The target is methionine–tRNA ligase, or the portion of it shown here: MPEEYISIDEFMKVDLRIGYVKEAERIPGSNKLIKLIVDLGELGERQLVAGLGLWYSPEDLKNKYIVVVANLKPKKFRGYISQGMLLAADNEDGVPVLLTVEKPVKPGSKVR

The starting binder is a nanobody: DVQLVESGGGLVQAGGSLRLSCAASGFTFSKYPMYWGRQAPGKGREWVSGIGKKGIYTAYAKSVKGRFTISRDNAKNTLYLQMNNLKPEDTALYYCARVEWSSLDEDYWGQGTQVTVSS

In silico complex, binder last:
Amino acid sequence: MPEEYISIDEFMKVDLRIGYVKEAERIPGSNKLIKLIVDLGELGERQLVAGLGLWYSPEDLKNKYIVVVANLKPKKFRGYISQGMLLAADNEDGVPVLLTVEKPVKPGSKVR
Amino acid sequence: DVQLVESGGGLVQAGGSLRLSCAASGFTFSKYPMYWGRQAPGKGREWVSGIGKKGIYTAYAKSVKGRFTISRDNAKNTLYLQMNNLKPEDTALYYCARVEWSSLDEDYWGQGTQVTVSS
């Protein structure tokens, strides 16, 4: 049982979208940070910074569909602005595994 | 207080081996993925190898794959790095780190142990 319930209205405040990863590269001087350029359709291209570099290479991330929280306040990491947050689930070893779609959808598609 | 204390570094000839240890305290070691990084003089930090919290998943930088082996002993709160067939380019300060999920830019780092590989 969850510790505390939320309403559907509270959940709907989070703007979840499908993004398509156009570019990925490691951030210099960082062990884990990867910069992504993500196509979010009507929302445009966005730069995200993700801490996946211990487990994923830039080539693993390029051309993938990901789930993005699109309405987070931008935050700076090592001089790079992150305009959202991708979602992942931790496996039994505490290693993040990306969330995606079973079949392709248009970038920017709403997730609910 | 979180503490990570590396040991086992030293001076070794090319082709030799060293085993690094990282003693962890002040947190529940078995709940965290861990990794080794290194920093050579005048260079930025470089990821070397990572390991999941139960030791099921391991990953290695291309430059060390096949030569280095990461492991952990959760009963002893210790992370290890077995380094074989060492090369002069492996010369660096080696540090262990605890992965921080809540901060993309902040991992907890040990002070490091120096490895120097002579030709």
């Amino acid at each position: 049982m969850p510790e505390e319930y939320i309403s559907i209205d509270e959940f709907m405040k989070v703007d979840l979208r499908i993004g398509y990863v156009k570019e990925a590269e490691r951030i210099p001087g960082s062990n884990k940070l990867i910069k992504l350029i993500v196509d979010l359709g009507e929302l445009g291209e966005r730069q995200l910074v993700a801490g996946l570099g211990l487990w994923y290479s830039p080539e693993d991330l390029k051309n993938k569909y990901i789930v993005v929280v699109a309405n987070l306040k931008p935050k700076k990491f090592r001089g790079y602005i992150s305009q959202g947050m991708l979602l992942a689930a931790d496996n039994e070893d505490g290693v993040p595994v990306l969330l995606t779609v079973e079949k392709p959808v248009k970038p920017g598609s709403k997730v609910r | 207080d979180v503490q990570l204390v590396e040991s086992g570094g030293g001076l070794v000839q090319a082709g030799g081996s060293l085993r690094l240890s990282c003693a962890a305290s002040g947190f529940t070691f078995s709940k965290y993925p861990m990794y080794w990084g290194r920093q050579a003089p005048g260079k930025g930090r470089e990821w070397v190898s990572g390991i999941g919290k139960k030791g099921i998943y391991t990953a290695y930088a291309k430059s060390v794959k096949g030569r280095f082996t990461i492991s952990r002993d959760n009963a002893k709160n210790t992370l290890y790095l077995q380094m074989n067939n060492l090369k002069p380019e492996d010369t660096a300060l080696y540090y262990c780190a605890r992965v921080e999920w809540s901060s993309l830019d902040e991992d907890y780092w040990g002070q490091g142990t120096q490895v120097t590989v002579s030709s």

The site combines charged loop residues (target K32, R78 and D93) with hydrophobic ones (target L54, W55 and F77), and all three of the nanobody's CDR loops touch it. Every structure and outcome here comes from computation, with nothing measured at the bench. Numbering is sequential along each chain, and residues belong to the binder unless marked as the target's. Each mutant is compared with the baseline, the best design so far.

## L104V

L104 in CDR3 rests against target L33 and F77. How does L104V change affinity? It probably leaves it unchanged, so the baseline stays. Valine keeps both contacts and adds a backbone hydrogen bond to target K32, suggesting that a smaller hydrophobic side chain suffices.

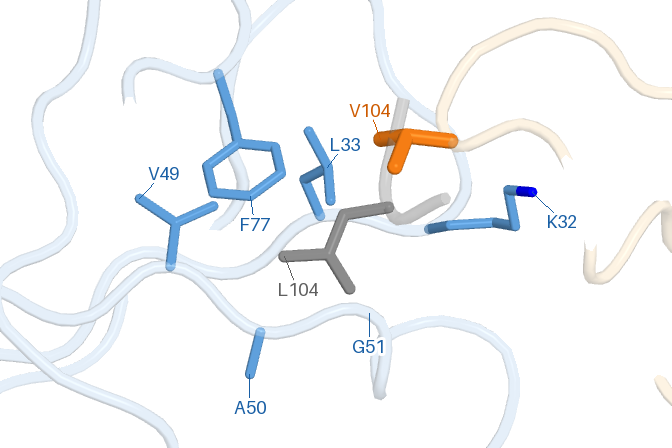
L104V near target K32, L33 and F77, with the old side chain gray, the new one orange and target residues blue. In every panel, a dashed line is a polar contact in that particular model; the text follows the consensus of the predictions, so the two can differ.

## Y57Q and L104V

Y57 in CDR2 touches target N91 and D93, while L104 meets target L33 and F77. Is Y57Q with L104V favourable for binding? The pair looks neutral in the prediction and is dropped. Glutamine keeps the backbone hydrogen bond to target D93 and touches target V95, and valine holds only target F77. A new salt bridge from K54 to target E92 may offset the lost packing.

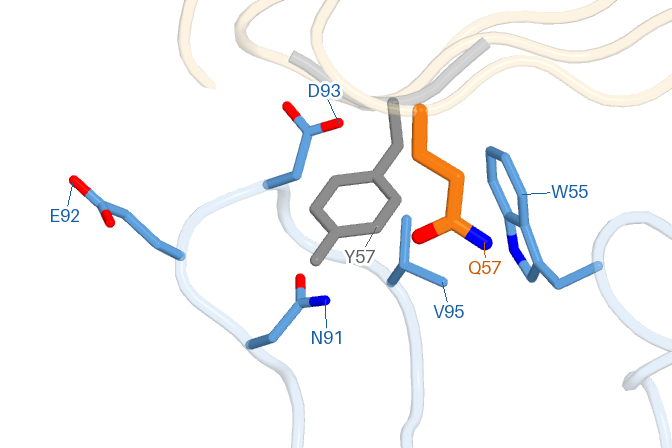
Y57Q beside target N91, D93 and V95.

## W101H

W101 in CDR3 leans on target G94. Is W101H a gain, a loss or a wash? It is a predicted gain and becomes the baseline. Histidine finds no steady partner, and although D105 gains a hydrogen bond to target S30, the contacts don't readily explain the improvement.

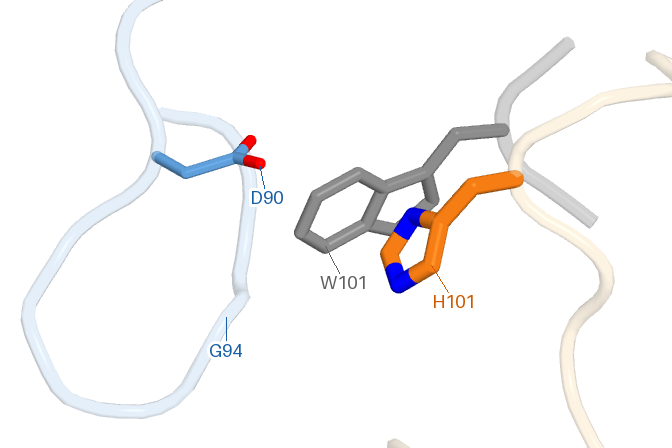
W101H near target D90 and G94.

## I56K and Y57T

I56 touches target E92 and D93, and Y57 touches target N91 and D93. Does the mutant with I56K and Y57T bind more tightly? No, predicted binding is essentially unchanged, and neither is kept. Lysine loses the packing, while threonine hydrogen-bonds to target N91 and D93. Both retain backbone bonds to target D93, which may matter more than the side chains.

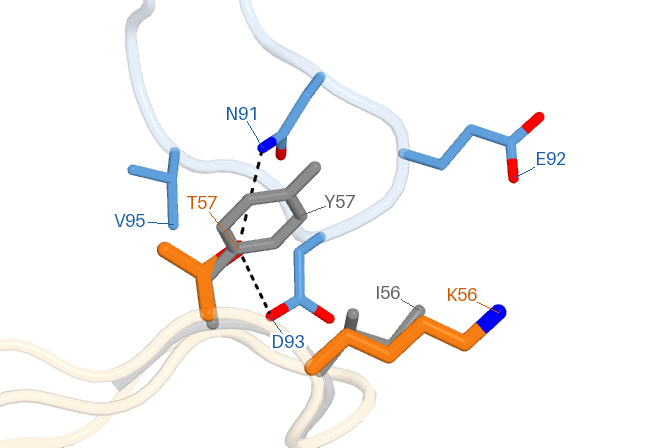
I56K and Y57T beside target N91, E92 and D93.

## G50Y

G50 in CDR2 only grazes target W55. Does G50Y strengthen binding? No, predicted binding gets much weaker, so glycine stays. The mutant cannot be placed reliably on the target; perhaps this baseline leaves no room for the ring.

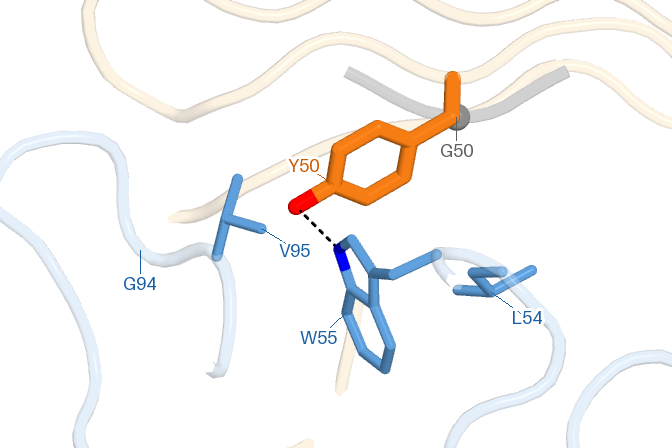
G50Y near target L54, W55 and V95.

## P33L and H101W

P33 in CDR1 contacts target W55 and G94, while H101 has no steady partner. Might P33L with H101W bind more poorly? No, it is expected to bind better, and both carry forward. Leucine additionally reaches target V95. The restored tryptophan now nestles against target L52, A88 and P96 and hydrogen-bonds to target D90. Only P33L separates this design from the start, so leucine seems to let W101 find a better seat.

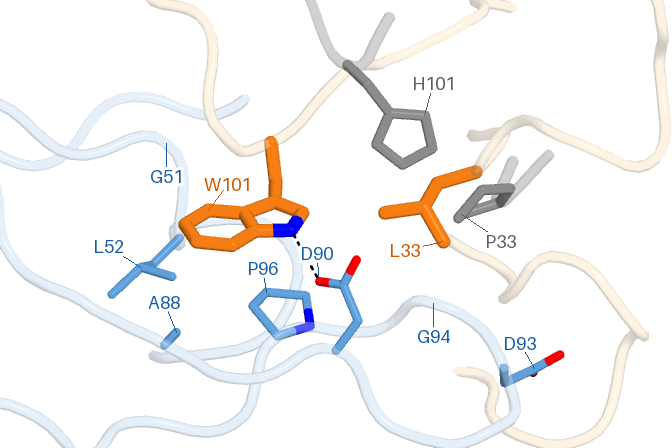
P33L and H101W among target L52, A88, D90 and P96.

## G52Y

G52 in CDR2 brushes target W55, D93 and V95. How does G52Y change affinity? It is predicted to lower it sharply, and glycine stays. No dependable bound structure emerges, plausibly because a bulky ring crowds the place where CDR2 approaches the target.

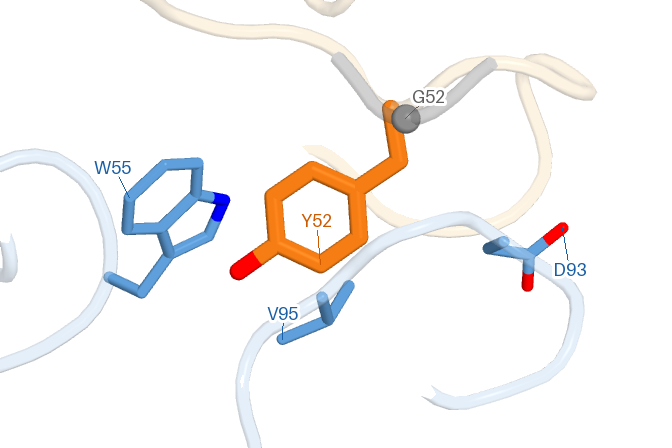
G52Y near target W55, D93 and V95.

## G55A and E106P

G55 makes a backbone hydrogen bond to target D93, and E106 in CDR3 forms a salt bridge with target R78. Is G55A with E106P favourable or unfavourable? It is computed to be strongly unfavourable and is dropped. Alanine keeps its bond, but proline loses the bridge, and E100 and W101 let go of target K32 and L52, respectively. Proline may distort CDR3, or alanine may strain CDR2; the pair doesn't tell us which.

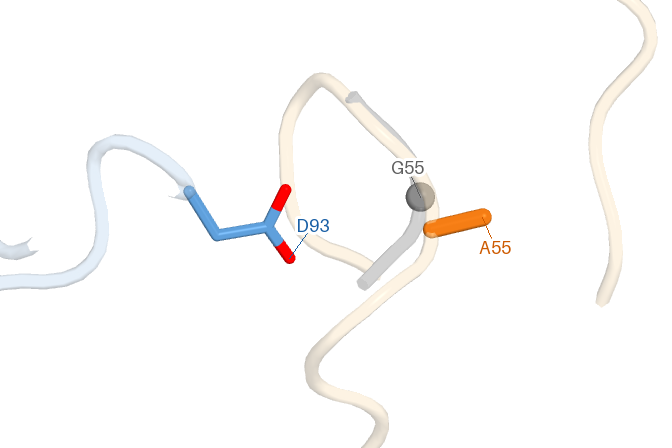
G55A beside target D93.

## G50Y with L33 and W101 in place

G50 still only skims target W55, but the baseline now carries L33 and W101. Is G50Y a gain, a loss or a wash here? It is a predicted gain and joins the baseline. Tyrosine settles against target W55, as do V99 and W101. The changes at 33 and 101 apparently create a fit that accommodates the ring, so the same substitution gives the opposite result.

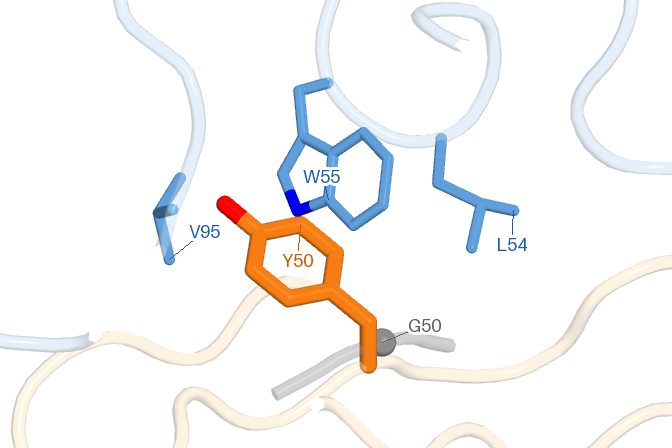
G50Y beside target L54, W55 and V95.

## K53Y and L104E

K53 in CDR2 contacts target D93 and G94, and L104 now lies against target V49 and K75. Does the mutant with K53Y and L104E bind more tightly? No, modelled binding is far weaker, and neither is kept. Tyrosine preserves lysine's contacts. Glutamate forms a salt bridge with target K75 but leaves target V49, and W101 loses target L52, W55 and A88. Unseating W101 may be the cost, though either substitution could be responsible.

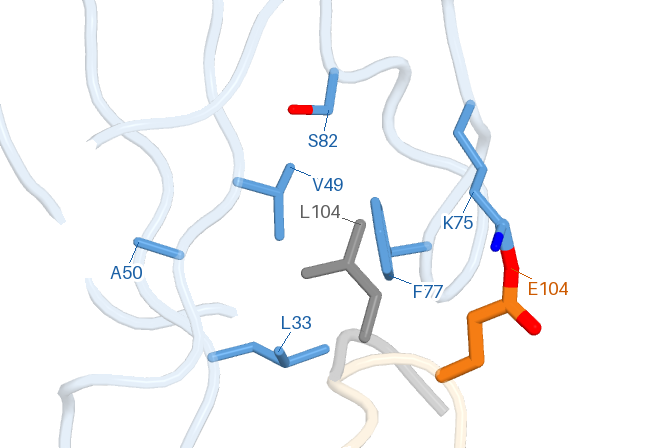
L104E near target V49, K75 and F77.

## V99E

V99 in CDR3 sits against target L54 and W55. Does V99E strengthen binding? No, predicted binding gets much weaker, so valine stays. Glutamate pairs with target K32 but abandons target L54, while Y35 loses target N31 and W101 loses target L52. The salt bridge apparently cannot repay the cost of putting a charge in a hydrophobic patch.

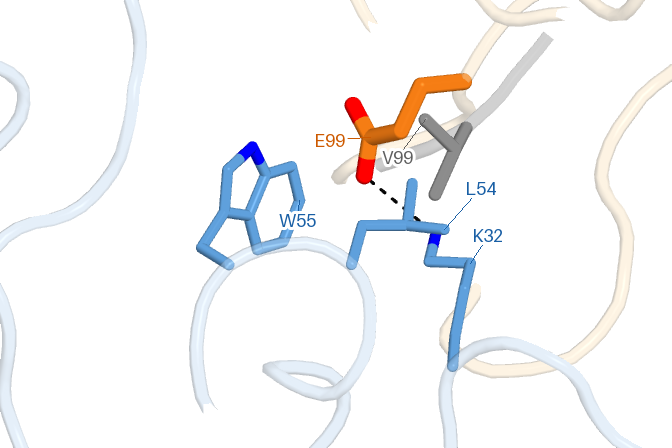
V99E among target K32, L54 and W55.

## L33P

Binder L33 touches target W55, G94 and V95. Might L33P bind more poorly? Yes, much poorer binding is expected, and leucine stays. Proline reaches only target G94, and contacts shift around Y50 and Y57. Leucine likely fills space that proline's compact ring cannot.

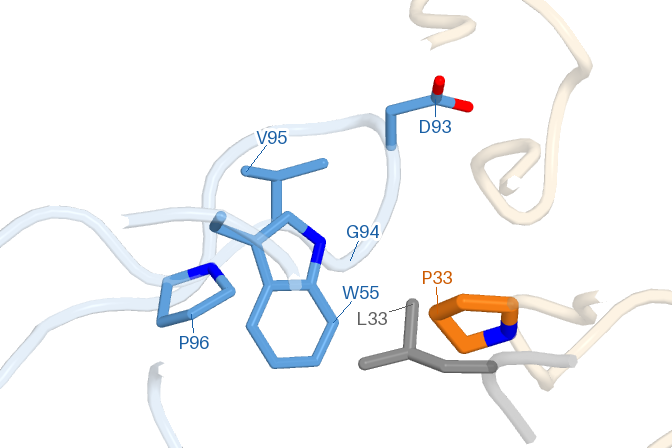
L33P near target W55, G94 and V95.

## I56L

I56 lies along target E92 and D93. How does I56L change affinity? The prediction is little change, so isoleucine stays. Leucine loses target E92 but keeps its packing and backbone bond with target D93, again suggesting a tolerant position.

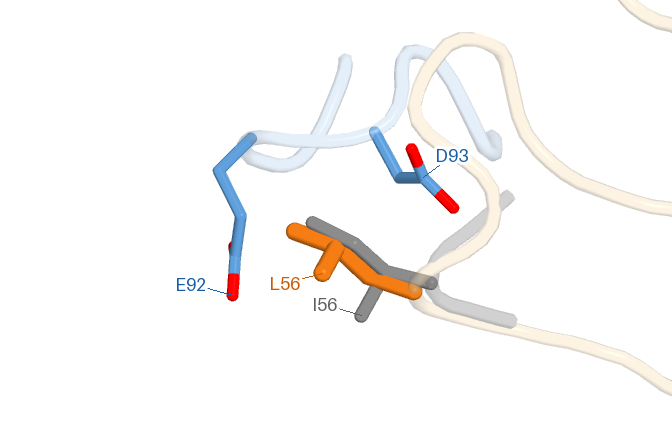
I56L beside target E92 and D93.

## Y50G and S102Q

Y50 rests on target W55, while S102 in CDR3 has no lasting contact. Is Y50G with S102Q favourable or unfavourable? It is predicted to be unfavourable and is dropped. Neither new residue holds the target, and V99 and W101 both lose target W55. This undoes the contacts gained with G50Y, making glycine the likelier cause.

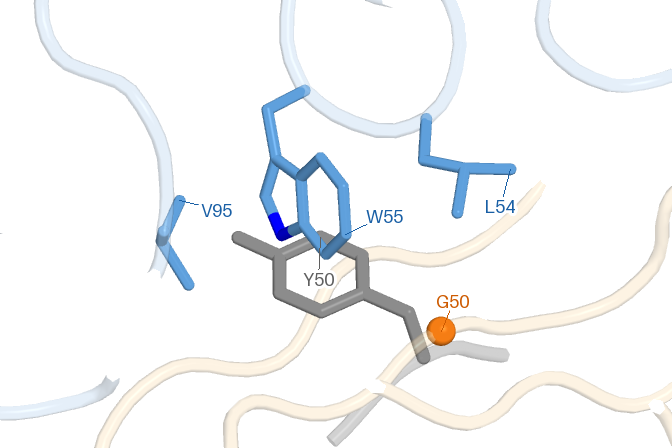
Y50G near target L54, W55 and V95.

## E106N

E106 touches target F77 and forms a salt bridge with target R78. Is E106N a gain, a loss or a wash? It is a predicted loss, so glutamate stays. Asparagine still hydrogen-bonds to target R78, and L104 picks up extra packing, but neither seems to replace the charge pairing.

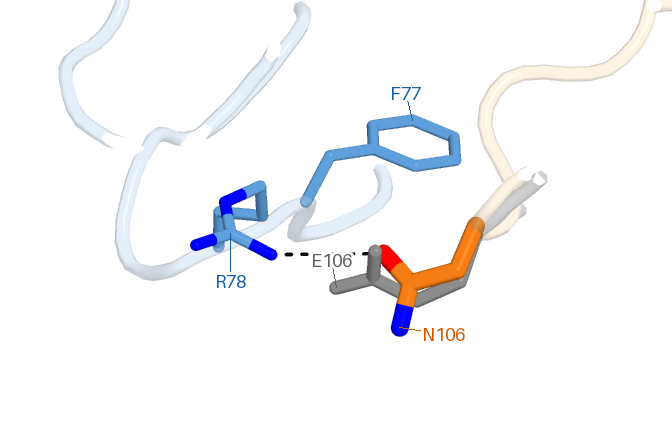
E106N beside target F77 and R78.

## Y50N

Y50 presses its ring against target W55. Does the Y50N mutant bind more tightly? No, computed binding is essentially unchanged, and tyrosine stays. Asparagine hydrogen-bonds to the backbone of target L54, which may compensate for the missing ring.

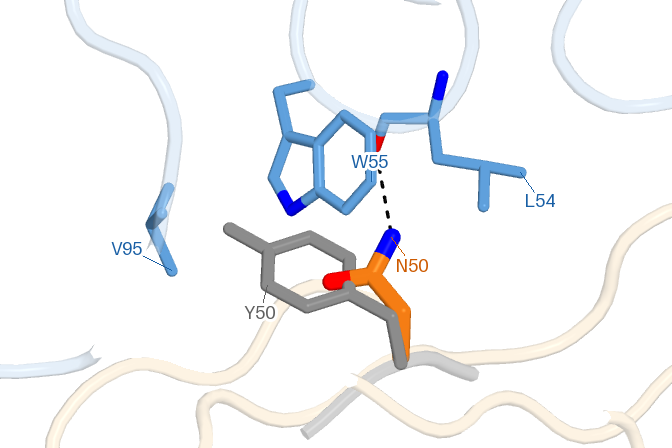
Y50N near target L54, W55 and V95.

## Y50V

Y50 again starts out against target W55. Does Y50V strengthen binding? No, predicted binding stays about the same, and the baseline holds. Valine touches target L54 and W55, while Y57 shifts toward target W55 and V95. Position 50 seems to benefit from a contact without needing an aromatic one.

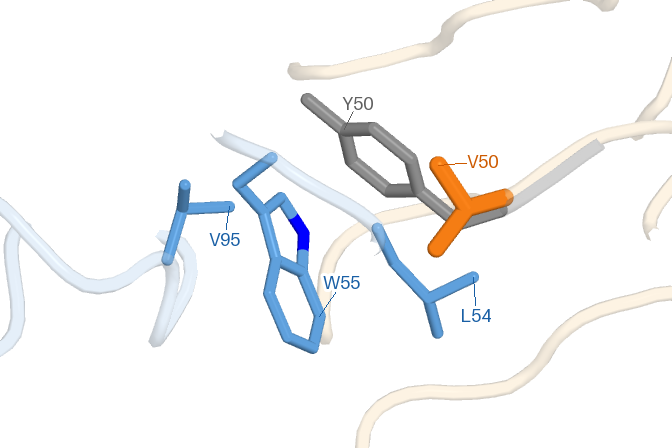
Y50V beside target L54, W55 and V95.

## V99D

V99 covers target L54 and W55. Might V99D bind more poorly? Yes, far poorer binding is expected, so valine stays. Aspartate forms a salt bridge with target K32 but gives up both hydrophobic contacts, and W101 loses target L52. As with glutamate, an acid appears ill suited to this patch.

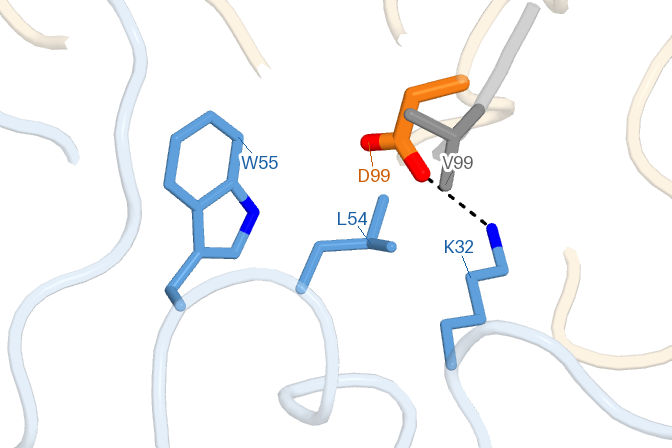
V99D among target K32, L54 and W55.

## What this target wants

The best design carries P33L and G50Y and is predicted to bind far better than the start: DVQLVESGGGLVQAGGSLRLSCAASGFTFSKYLMYWGRQAPGKGREWVSYIGKKGIYTAYAKSVKGRFTISRDNAKNTLYLQMNNLKPEDTALYYCARVEWSSLDEDYWGQGTQVTVSS

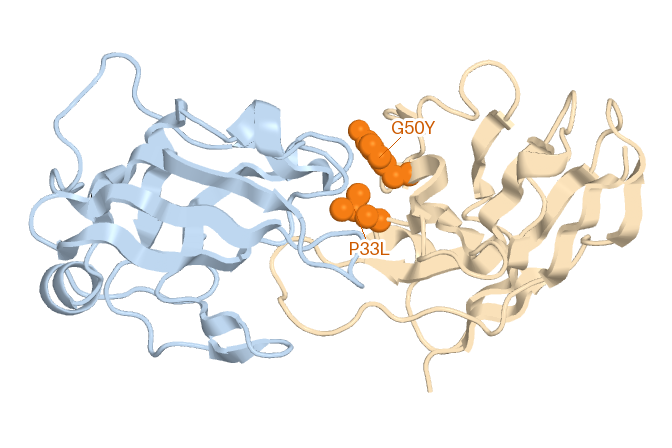
The final complex, with the target pale blue, the binder pale orange and the changed side chains, L33 and Y50, as orange spheres.

The predictions favour a hydrophobic centre around target L54 and W55: leucine at 33, valine at 99, and W101 seated against target L52, A88 and P96. With those in place, tyrosine, valine and asparagine serve about equally at 50, although tyrosine fares badly alongside P33 and H101.

Around that centre, they favour backbone hydrogen bonds from CDR2 to target D93 and from CDR3 to target K32, plus glutamate at 106 facing target R78. Positions 56 and 57 tolerate several side chains, and 104 accepts valine in the starting design.

They disfavour proline at 33, tyrosine in place of G52 and acids at 99, along with the pairs G55A/E106P and K53Y/L104E. In these models, a new salt bridge is a poor trade when it comes at the expense of hydrophobic packing.